Biochemist: The target is a serine hydrolase FSH domain-containing protein from Wallemia: MSFFKRYSYALPVSLSAIAYAGVRSRQSIRCSSTGSIWREANPNAPRASPYPLVFIRTPESWGEDPKGWQSTEGLLLEKGYGCLEITCDEHQGETSKEILKKMADDVQQRIRLAAIPFPPVVFARGLGTLVAETHISDYPVSGVVLINPPYTDTKDNKSPNEKALPSPVEPFNYEAFPRIAVVDELKNVEQLEKHRLANTDADLIMYSGEYGQQQSLYEIERWLDDKGF

The starting nanobody, numbered straight along its chain, is: EVQLVESGGGLVQAGESLRLSCAASGSELIIVRMGWYRQPPGKQREGVAAINLDGKTKYAESVKGRFAISKANAKNTVYLQMNSLRPEDTAVYYCKVISLTRTYWGQGTQVTVSS

A model of the two together, with the target as the first chain:
Amino acid sequence: MSFFKRYSYALPVSLSAIAYAGVRSRQSIRCSSTGSIWREANPNAPRASPYPLVFIRTPESWGEDPKGWQSTEGLLLEKGYGCLEITCDEHQGETSKEILKKMADDVQQRIRLAAIPFPPVVFARGLGTLVAETHISDYPVSGVVLINPPYTDTKDNKSPNEKALPSPVEPFNYEAFPRIAVVDELKNVEQLEKHRLANTDADLIMYSGEYGQQQSLYEIERWLDDKGF
Amino acid sequence: EVQLVESGGGLVQAGESLRLSCAASGSELIIVRMGWYRQPPGKQREGVAAINLDGKTKYAESVKGRFAISKANAKNTVYLQMNSLRPEDTAVYYCKVISLTRTYWGQGTQVTVSS
Repeated sequence: MSFFKRYSYALPVSLSAIAYAGVRSRQSIRCSSTGSIWREANPNAPRASPYPLVFIRTPESWGEDPKGWQSTEGLLLEKGYGCLEITCDEHQGETSKEILKKMADDVQQRIRLAAIPFPPVVFARGLGTLVAETHISDYPVSGVVLINPPYTDTKDNKSPNEKALPSPVEPFNYEAFPRIAVVDELKNVEQLEKHRLANTDADLIMYSGEYGQQQSLYEIERWLDDKGF
Repeated sequence: EVQLVESGGGLVQAGESLRLSCAASGSELIIVRMGWYRQPPGKQREGVAAINLDGKTKYAESVKGRFAISKANAKNTVYLQMNSLRPEDTAVYYCKVISLTRTYWGQGTQVTVSS
């Protein structure tokens, strides 16, 4: 299994990687506009998963949580998962579909450059779930975790961030499969049940409190384990 | 883990009745909502009926007045009484259970209504 050395392989350095790789403080590290950060699973984890986890970050102008995936990756690294965090660049386009396609293509390019040997499990949150769903429409994945998806009605053109997405997002039509999870707060369960995936083989997962706290992360880790990841 | 077992499907003539049941089992299971969904041949799965913890029910327009959902809380079991069955009710019927943290699907039971 030398190819998969717990996903310990060189990746392009991003601005986030600079913060984590302080031992290389003398190097001038440029943040690429589509940087990626590979984090190796804890070598002392009880097992090592062969499935790489990909975490999509949207551009800061989309209102991305500045802590990003810190709590989620922290837990999952300790559980034996290698994690690739991809920060999307902003793209220009006349429609939201055009912008999302460009972002999804960038995500796939970063996955290929990271030499990930199996289709990953893709994580996305908020507006980023639209990037992930666009990506799954064109590219293979082993699974998808969609957290706090927007519940916008295309008739109302009510994107939570109209500056980021200039038009309504067309309904997705990719075929659902059992290794998709849609995750939201329990208090939002009625909206969650209206999601396109709610009446499919995809799983609906609910948590109490805020995302990134213990209960939400525990349910996601449990789901990964249940699916054999 | 949680297990859902549907029963009561089968082949019936138009106008007849069937009663589906779905028993949920599992440790520490707290159920918020139970419901029935169906997948007609060659079509996507669609909602049929649901019942909340408080007993409120919802029905698809196509089954209102013909189907009745009920539950037995002590058994974690939901029932679907299907009356005046029509050929267009032919489908695989799935039980869906929503707990505090997760949704669960049964394996499905075939209902076939011949004209």

Structural biologist: Every structure and outcome here is computed by a prediction model, with no binding measured.

Biochemist: Is I98R/R102I likely to make the binder stickier toward the target?

Structural biologist: No, it is predicted to be far less sticky. Both swaps are in CDR3. In the starting design, I98 rests against the target's E193, while R102 lies on the target's W223 and forms a salt bridge with D226, despite the like charge of R222 nearby. The variant has no reliable docked arrangement. Isoleucine cannot make that salt bridge, and arginine may fit poorly at 98, but either swap could be responsible.

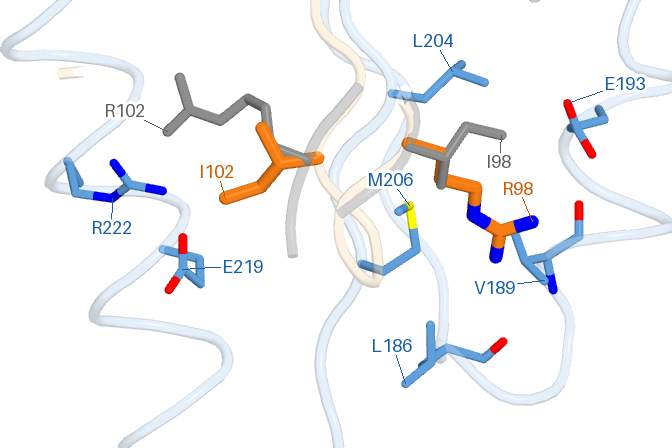
I98R/R102I laid onto the earlier design's pose near target E193, M206 and R222, with old side chains gray, new ones orange and target residues blue. The close-ups each come from a single predicted structure, whose polar contacts are dashed; only those that persist from model to model count as bonds in the text.

Biochemist: What happens to binding when the binder carries K96N/S99D?

Structural biologist: Predicted binding deteriorates sharply. K96, in CDR3, forms a salt bridge with the target's E193 and a hydrogen bond to the backbone of its A198, while S99 only grazes the target's M206. The variant cannot be placed with confidence. Removing a positive charge and adding a negative one plausibly suits this acidic surface badly, though the two effects cannot be separated.

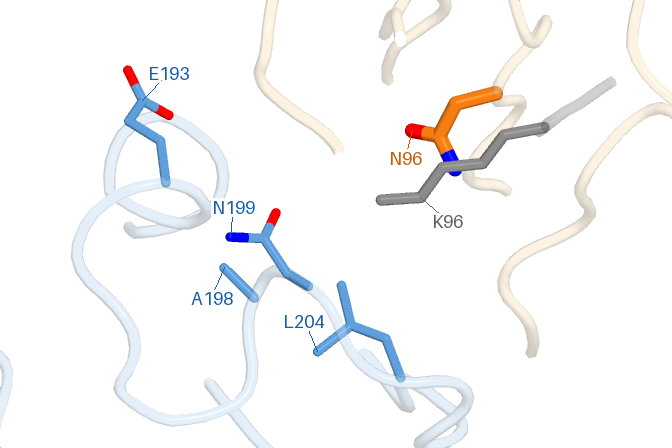
K96N with target residues E193, A198, N199 and L204.

Biochemist: Does I98V leave it binding better or worse than the current lead?

Structural biologist: Much worse, according to the prediction. Valine is just one carbon shorter than the isoleucine that sits against the target's E193, yet no convincing complex emerges. I infer that the fit at 98 depends on isoleucine's particular size and shape.

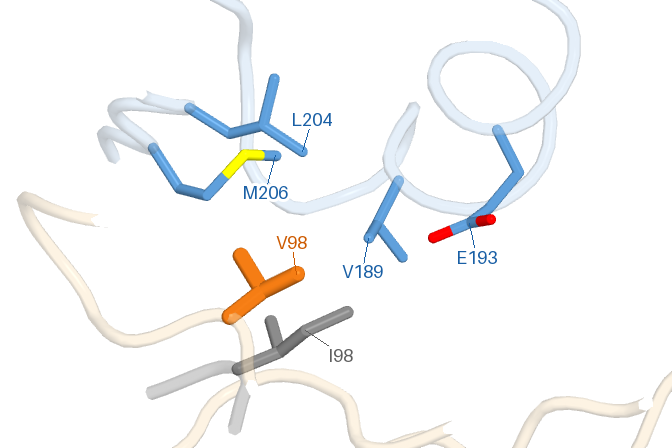
I98V with target residues V189, E193, L204 and M206.

Biochemist: Is the L100I/T101S variant expected to keep, gain or lose binding?

Structural biologist: It is expected to lose a great deal. In CDR3, L100 brushes the target's L186 and M206. T101 makes a backbone-to-backbone hydrogen bond with M206, on a target strand, and leans on the target's E219. The variant's position is uncertain. Serine lacks threonine's methyl group, and isoleucine branches closer to the backbone than leucine, so either might unsettle the loop.

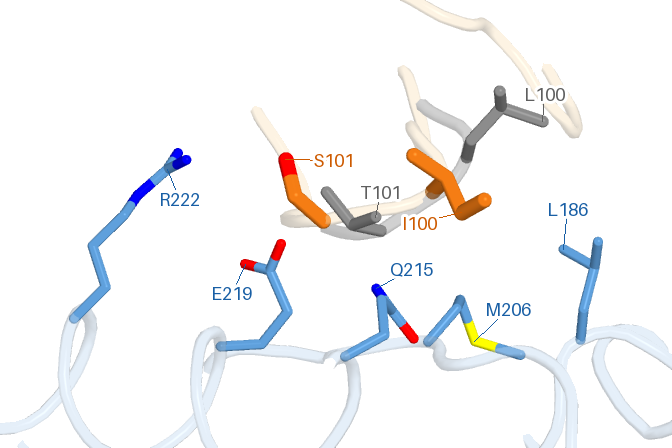
L100I/T101S with target residues L186, M206 and E219.

Biochemist: How does Y104P compare with the current lead?

Structural biologist: It is predicted to underperform badly. Y104, at the end of CDR3, has only a glancing contact with the target's R222, but with proline there is no trustworthy pose. Proline restricts the backbone and lacks an amide hydrogen, so it may distort the neighboring stretch, where the binder's T103 pairs with the target's L204.

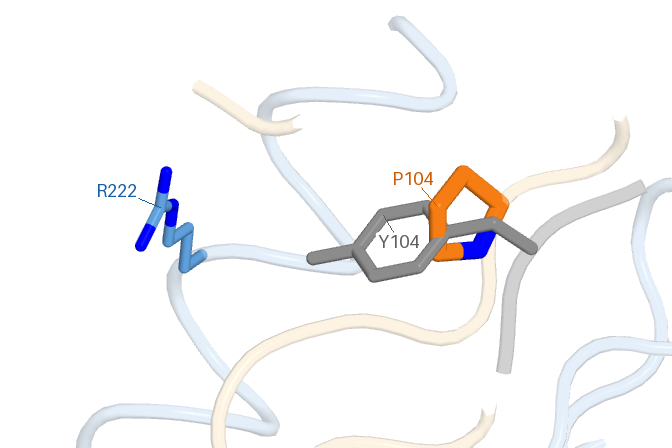
Y104P with target residue R222.

Biochemist: Does T101V/R102S represent an improvement in binding?

Structural biologist: No, it is a large predicted regression, with no dependable docking. Valine keeps the branched shape of the threonine beside the target's E219, though it drops the hydroxyl. Serine is too short to replace R102 against the target's W223 and carries no charge for D226. That makes R102S the likelier cause, but this pair cannot establish it.

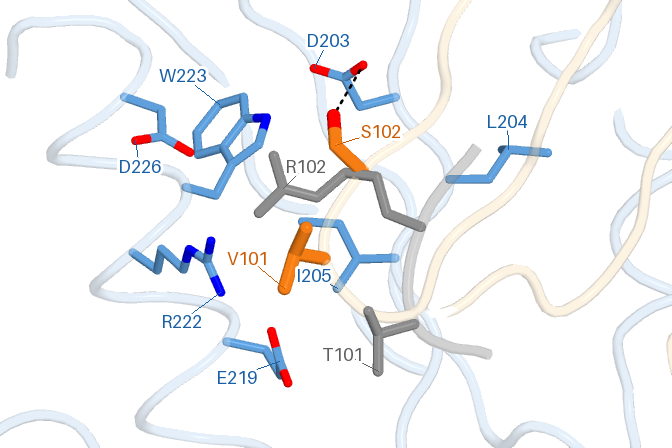
T101V/R102S with target residues E219, R222, W223 and D226.

Biochemist: Is S99H likely to make the binder stickier?

Structural biologist: No, the model makes it far less sticky. S99 hardly meets the target's M206, and the histidine variant has no settled pose, so the contacts do not explain the loss. Perhaps the loop needs a small residue here to hold its shape.

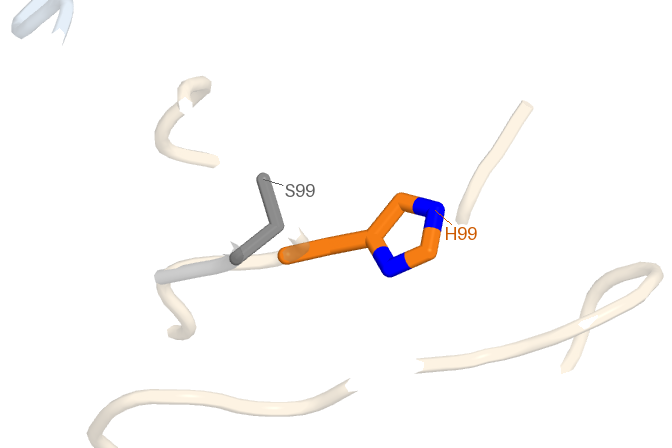
S99H, with no target residue close enough to be drawn.

Biochemist: What happens to binding with R102Y?

Structural biologist: Computed binding falls steeply, and no credible complex forms. Tyrosine could in principle stack on the target's W223, and it removes the like charge beside R222, but it gives up the salt bridge to D226. Since this swap comes alone, it suggests that arginine's charge and reach are worth more than any repulsion they bring.

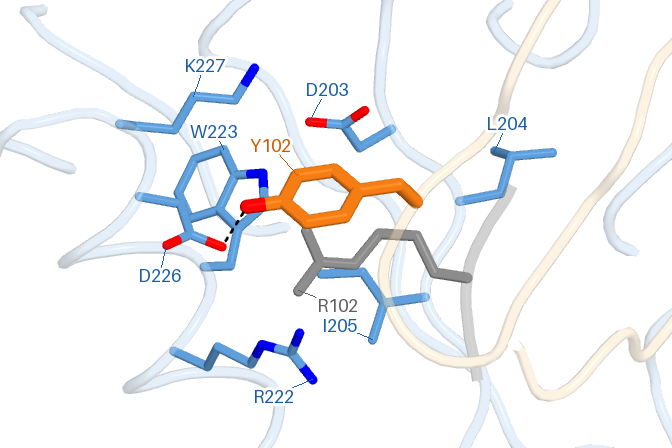
R102Y with target residues R222, W223, D226 and K227.

Biochemist: Does R33K/L100E leave it binding better or worse than the current lead?

Structural biologist: Better, by prediction, and this variant becomes the current lead. R33, in CDR1, forms salt bridges with the target's E190 and E193. K33 gives up E190 but keeps both the charge pairing and the packing with E193. In CDR3, E100 now rests on the target's L186, which leucine only brushed, and no longer touches M206. Glutamate's methylenes may lie against L186 while its charge stays in water. Neither swap can take the credit alone.

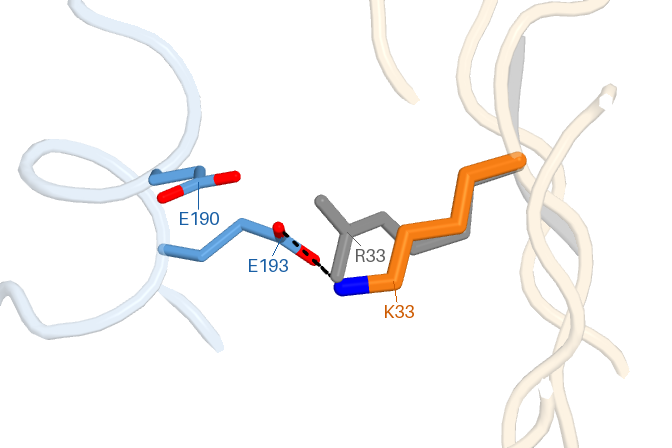
R33K with target residues E190 and E193.

Biochemist: Is adding T103A expected to keep, gain or lose binding?

Structural biologist: It is expected to gain, so the current lead now carries R33K/L100E/T103A. In this CDR3 position, threonine and alanine both lie against the target's L204 and hydrogen-bond with it backbone to backbone. The unchanged contacts do not explain the gain. Possibly a small nonpolar side chain sits more comfortably beside that leucine.

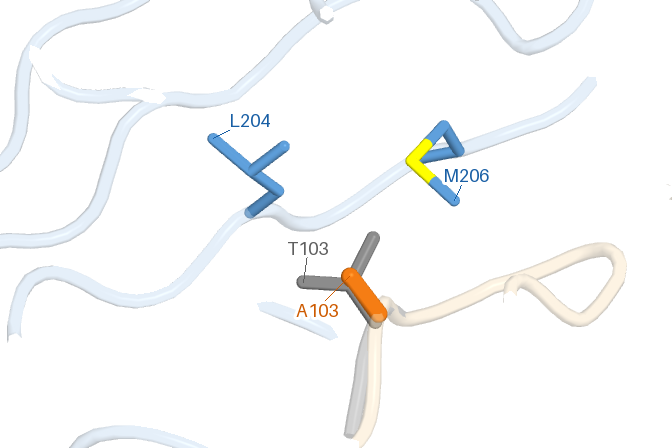
T103A with target residues L204 and M206.

Biochemist: How does K33N/R102K compare with the current lead?

Structural biologist: It is predicted to underperform by a wide margin and has no reliable pose. Asparagine lacks the charge that K33 offers the target's E193. Lysine at 102 keeps a charge for the target's D226 but lacks arginine's flat guanidinium group, which may suit W223. Either change, or both, could account for the loss.

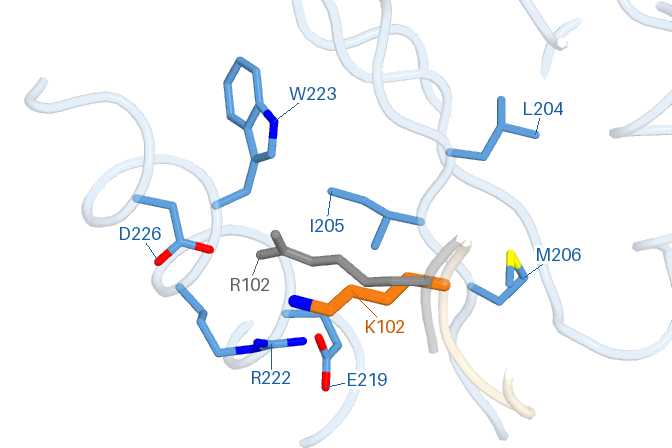
K33N/R102K laid onto the earlier design's pose, showing R102K with target R222, W223 and D226.

Biochemist: Does V32L/T101V represent an improvement?

Structural biologist: No, predicted binding is about the same, and the current lead stays. V32, in CDR1, has no lasting target contact, while L32 just reaches the target's L186. V101 preserves threonine's backbone bond to the target's M206 and its packing on E219. Elsewhere, the binder's K96 loses its salt bridge to the target's E193. Small gains and losses may cancel, but the hydroxyl at 101 looks dispensable in this setting.

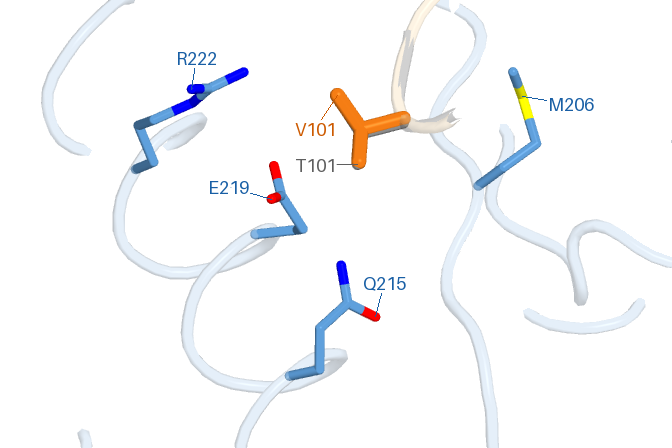
T101V with target residues M206, Q215, E219 and R222.

Biochemist: Is T101D likely to make the binder stickier?

Structural biologist: No, it is predicted to be much less sticky, and its placement is unresolved. Aspartate would put a negative charge where threonine lies against the target's E219, so repulsion is a reasonable inference. It also lacks the branching next to the backbone that threonine and valine share, which may support the pairing with the target's M206.

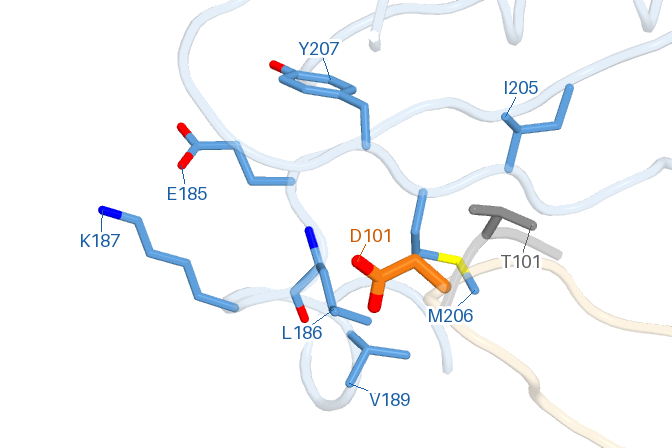
T101D laid onto the earlier design's pose, with target residues L186, I205, M206 and Y207.

Biochemist: What happens to binding with S99V/E100W?

Structural biologist: Modelled binding deteriorates greatly, although the variant still docks. S99 skims the target's L186 and M206, whereas V99 skims only M206. W100 keeps glutamate's contact with L186 and extends to the target's Q215, and the binder's I98 gains packing on the target's V189. These contacts do not explain the drop. The bulkier residues may strain the loop, and added contact need not mean a better design.

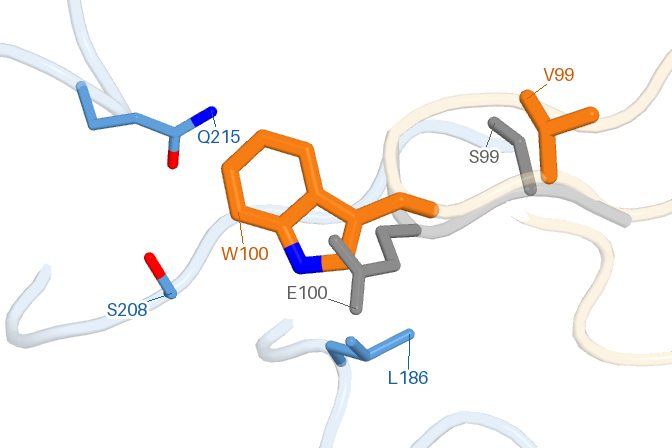
S99V/E100W with target residues L186, S208 and Q215.

Biochemist: Does S99L/R102Q leave it binding better or worse than the current lead?

Structural biologist: Far worse in the prediction, with no convincing pose. Leucine adds bulk where serine only lightly meets the target's L186 and M206. Glutamine can hydrogen-bond but cannot replace R102's salt bridge with the target's D226. Both swaps echo earlier losses at these positions, so I cannot single out either.

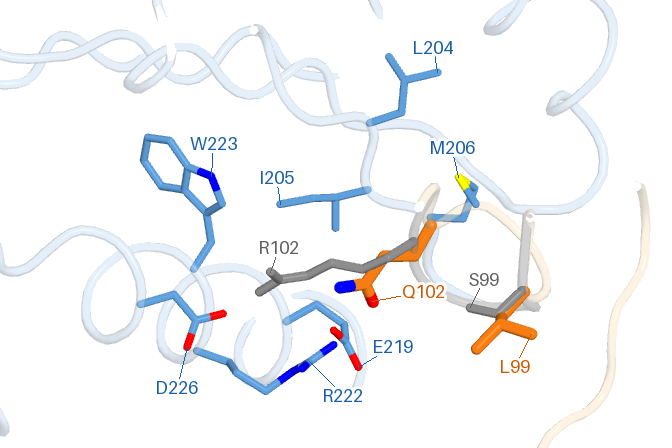
S99L/R102Q laid onto the earlier design's pose, with target residues M206, R222, W223 and D226.

Biochemist: Which design comes out best overall?

Structural biologist: R33K/L100E/T103A, which is predicted to bind far better than the starting design, though confidence in its interface is only moderate. Its sequence is: EVQLVESGGGLVQAGESLRLSCAASGSELIIVKMGWYRQPPGKQREGVAAINLDGKTKYAESVKGRFAISKANAKNTVYLQMNSLRPEDTAVYYCKVISETRAYWGQGTQVTVSS

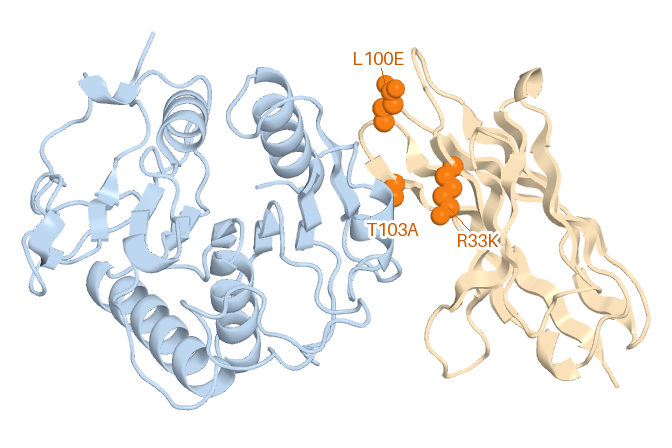
The whole final complex, with the target pale blue, the binder pale orange and the side chains that differ from the start as orange spheres.

Biochemist: So what does this target want from a binder?

Structural biologist: The predictions favor a CDR3 that pairs with the target's strand, through backbone bonds from binder positions 101 and 103 to M206 and L204. Position 101 suits an uncharged, branched residue, threonine or apparently valine, and 103 does better with alanine than threonine.

Around the target's E193, they favor the binder's K33 and K96 for charge and I98 for packing. The binder's R102 lies on the target's W223 and pairs with D226, and every variant replacing it fares far worse, though only tyrosine appears alone. E100 against the target's L186 is favored in combination with K33. The framework residues Y37 and W105 rest on the target's N199, but no swap probes them.

The predictions argue against shortening I98, placing a negative charge at 101 or introducing proline at 104. They also favor keeping serine at 99, since every variant with a larger residue there does poorly.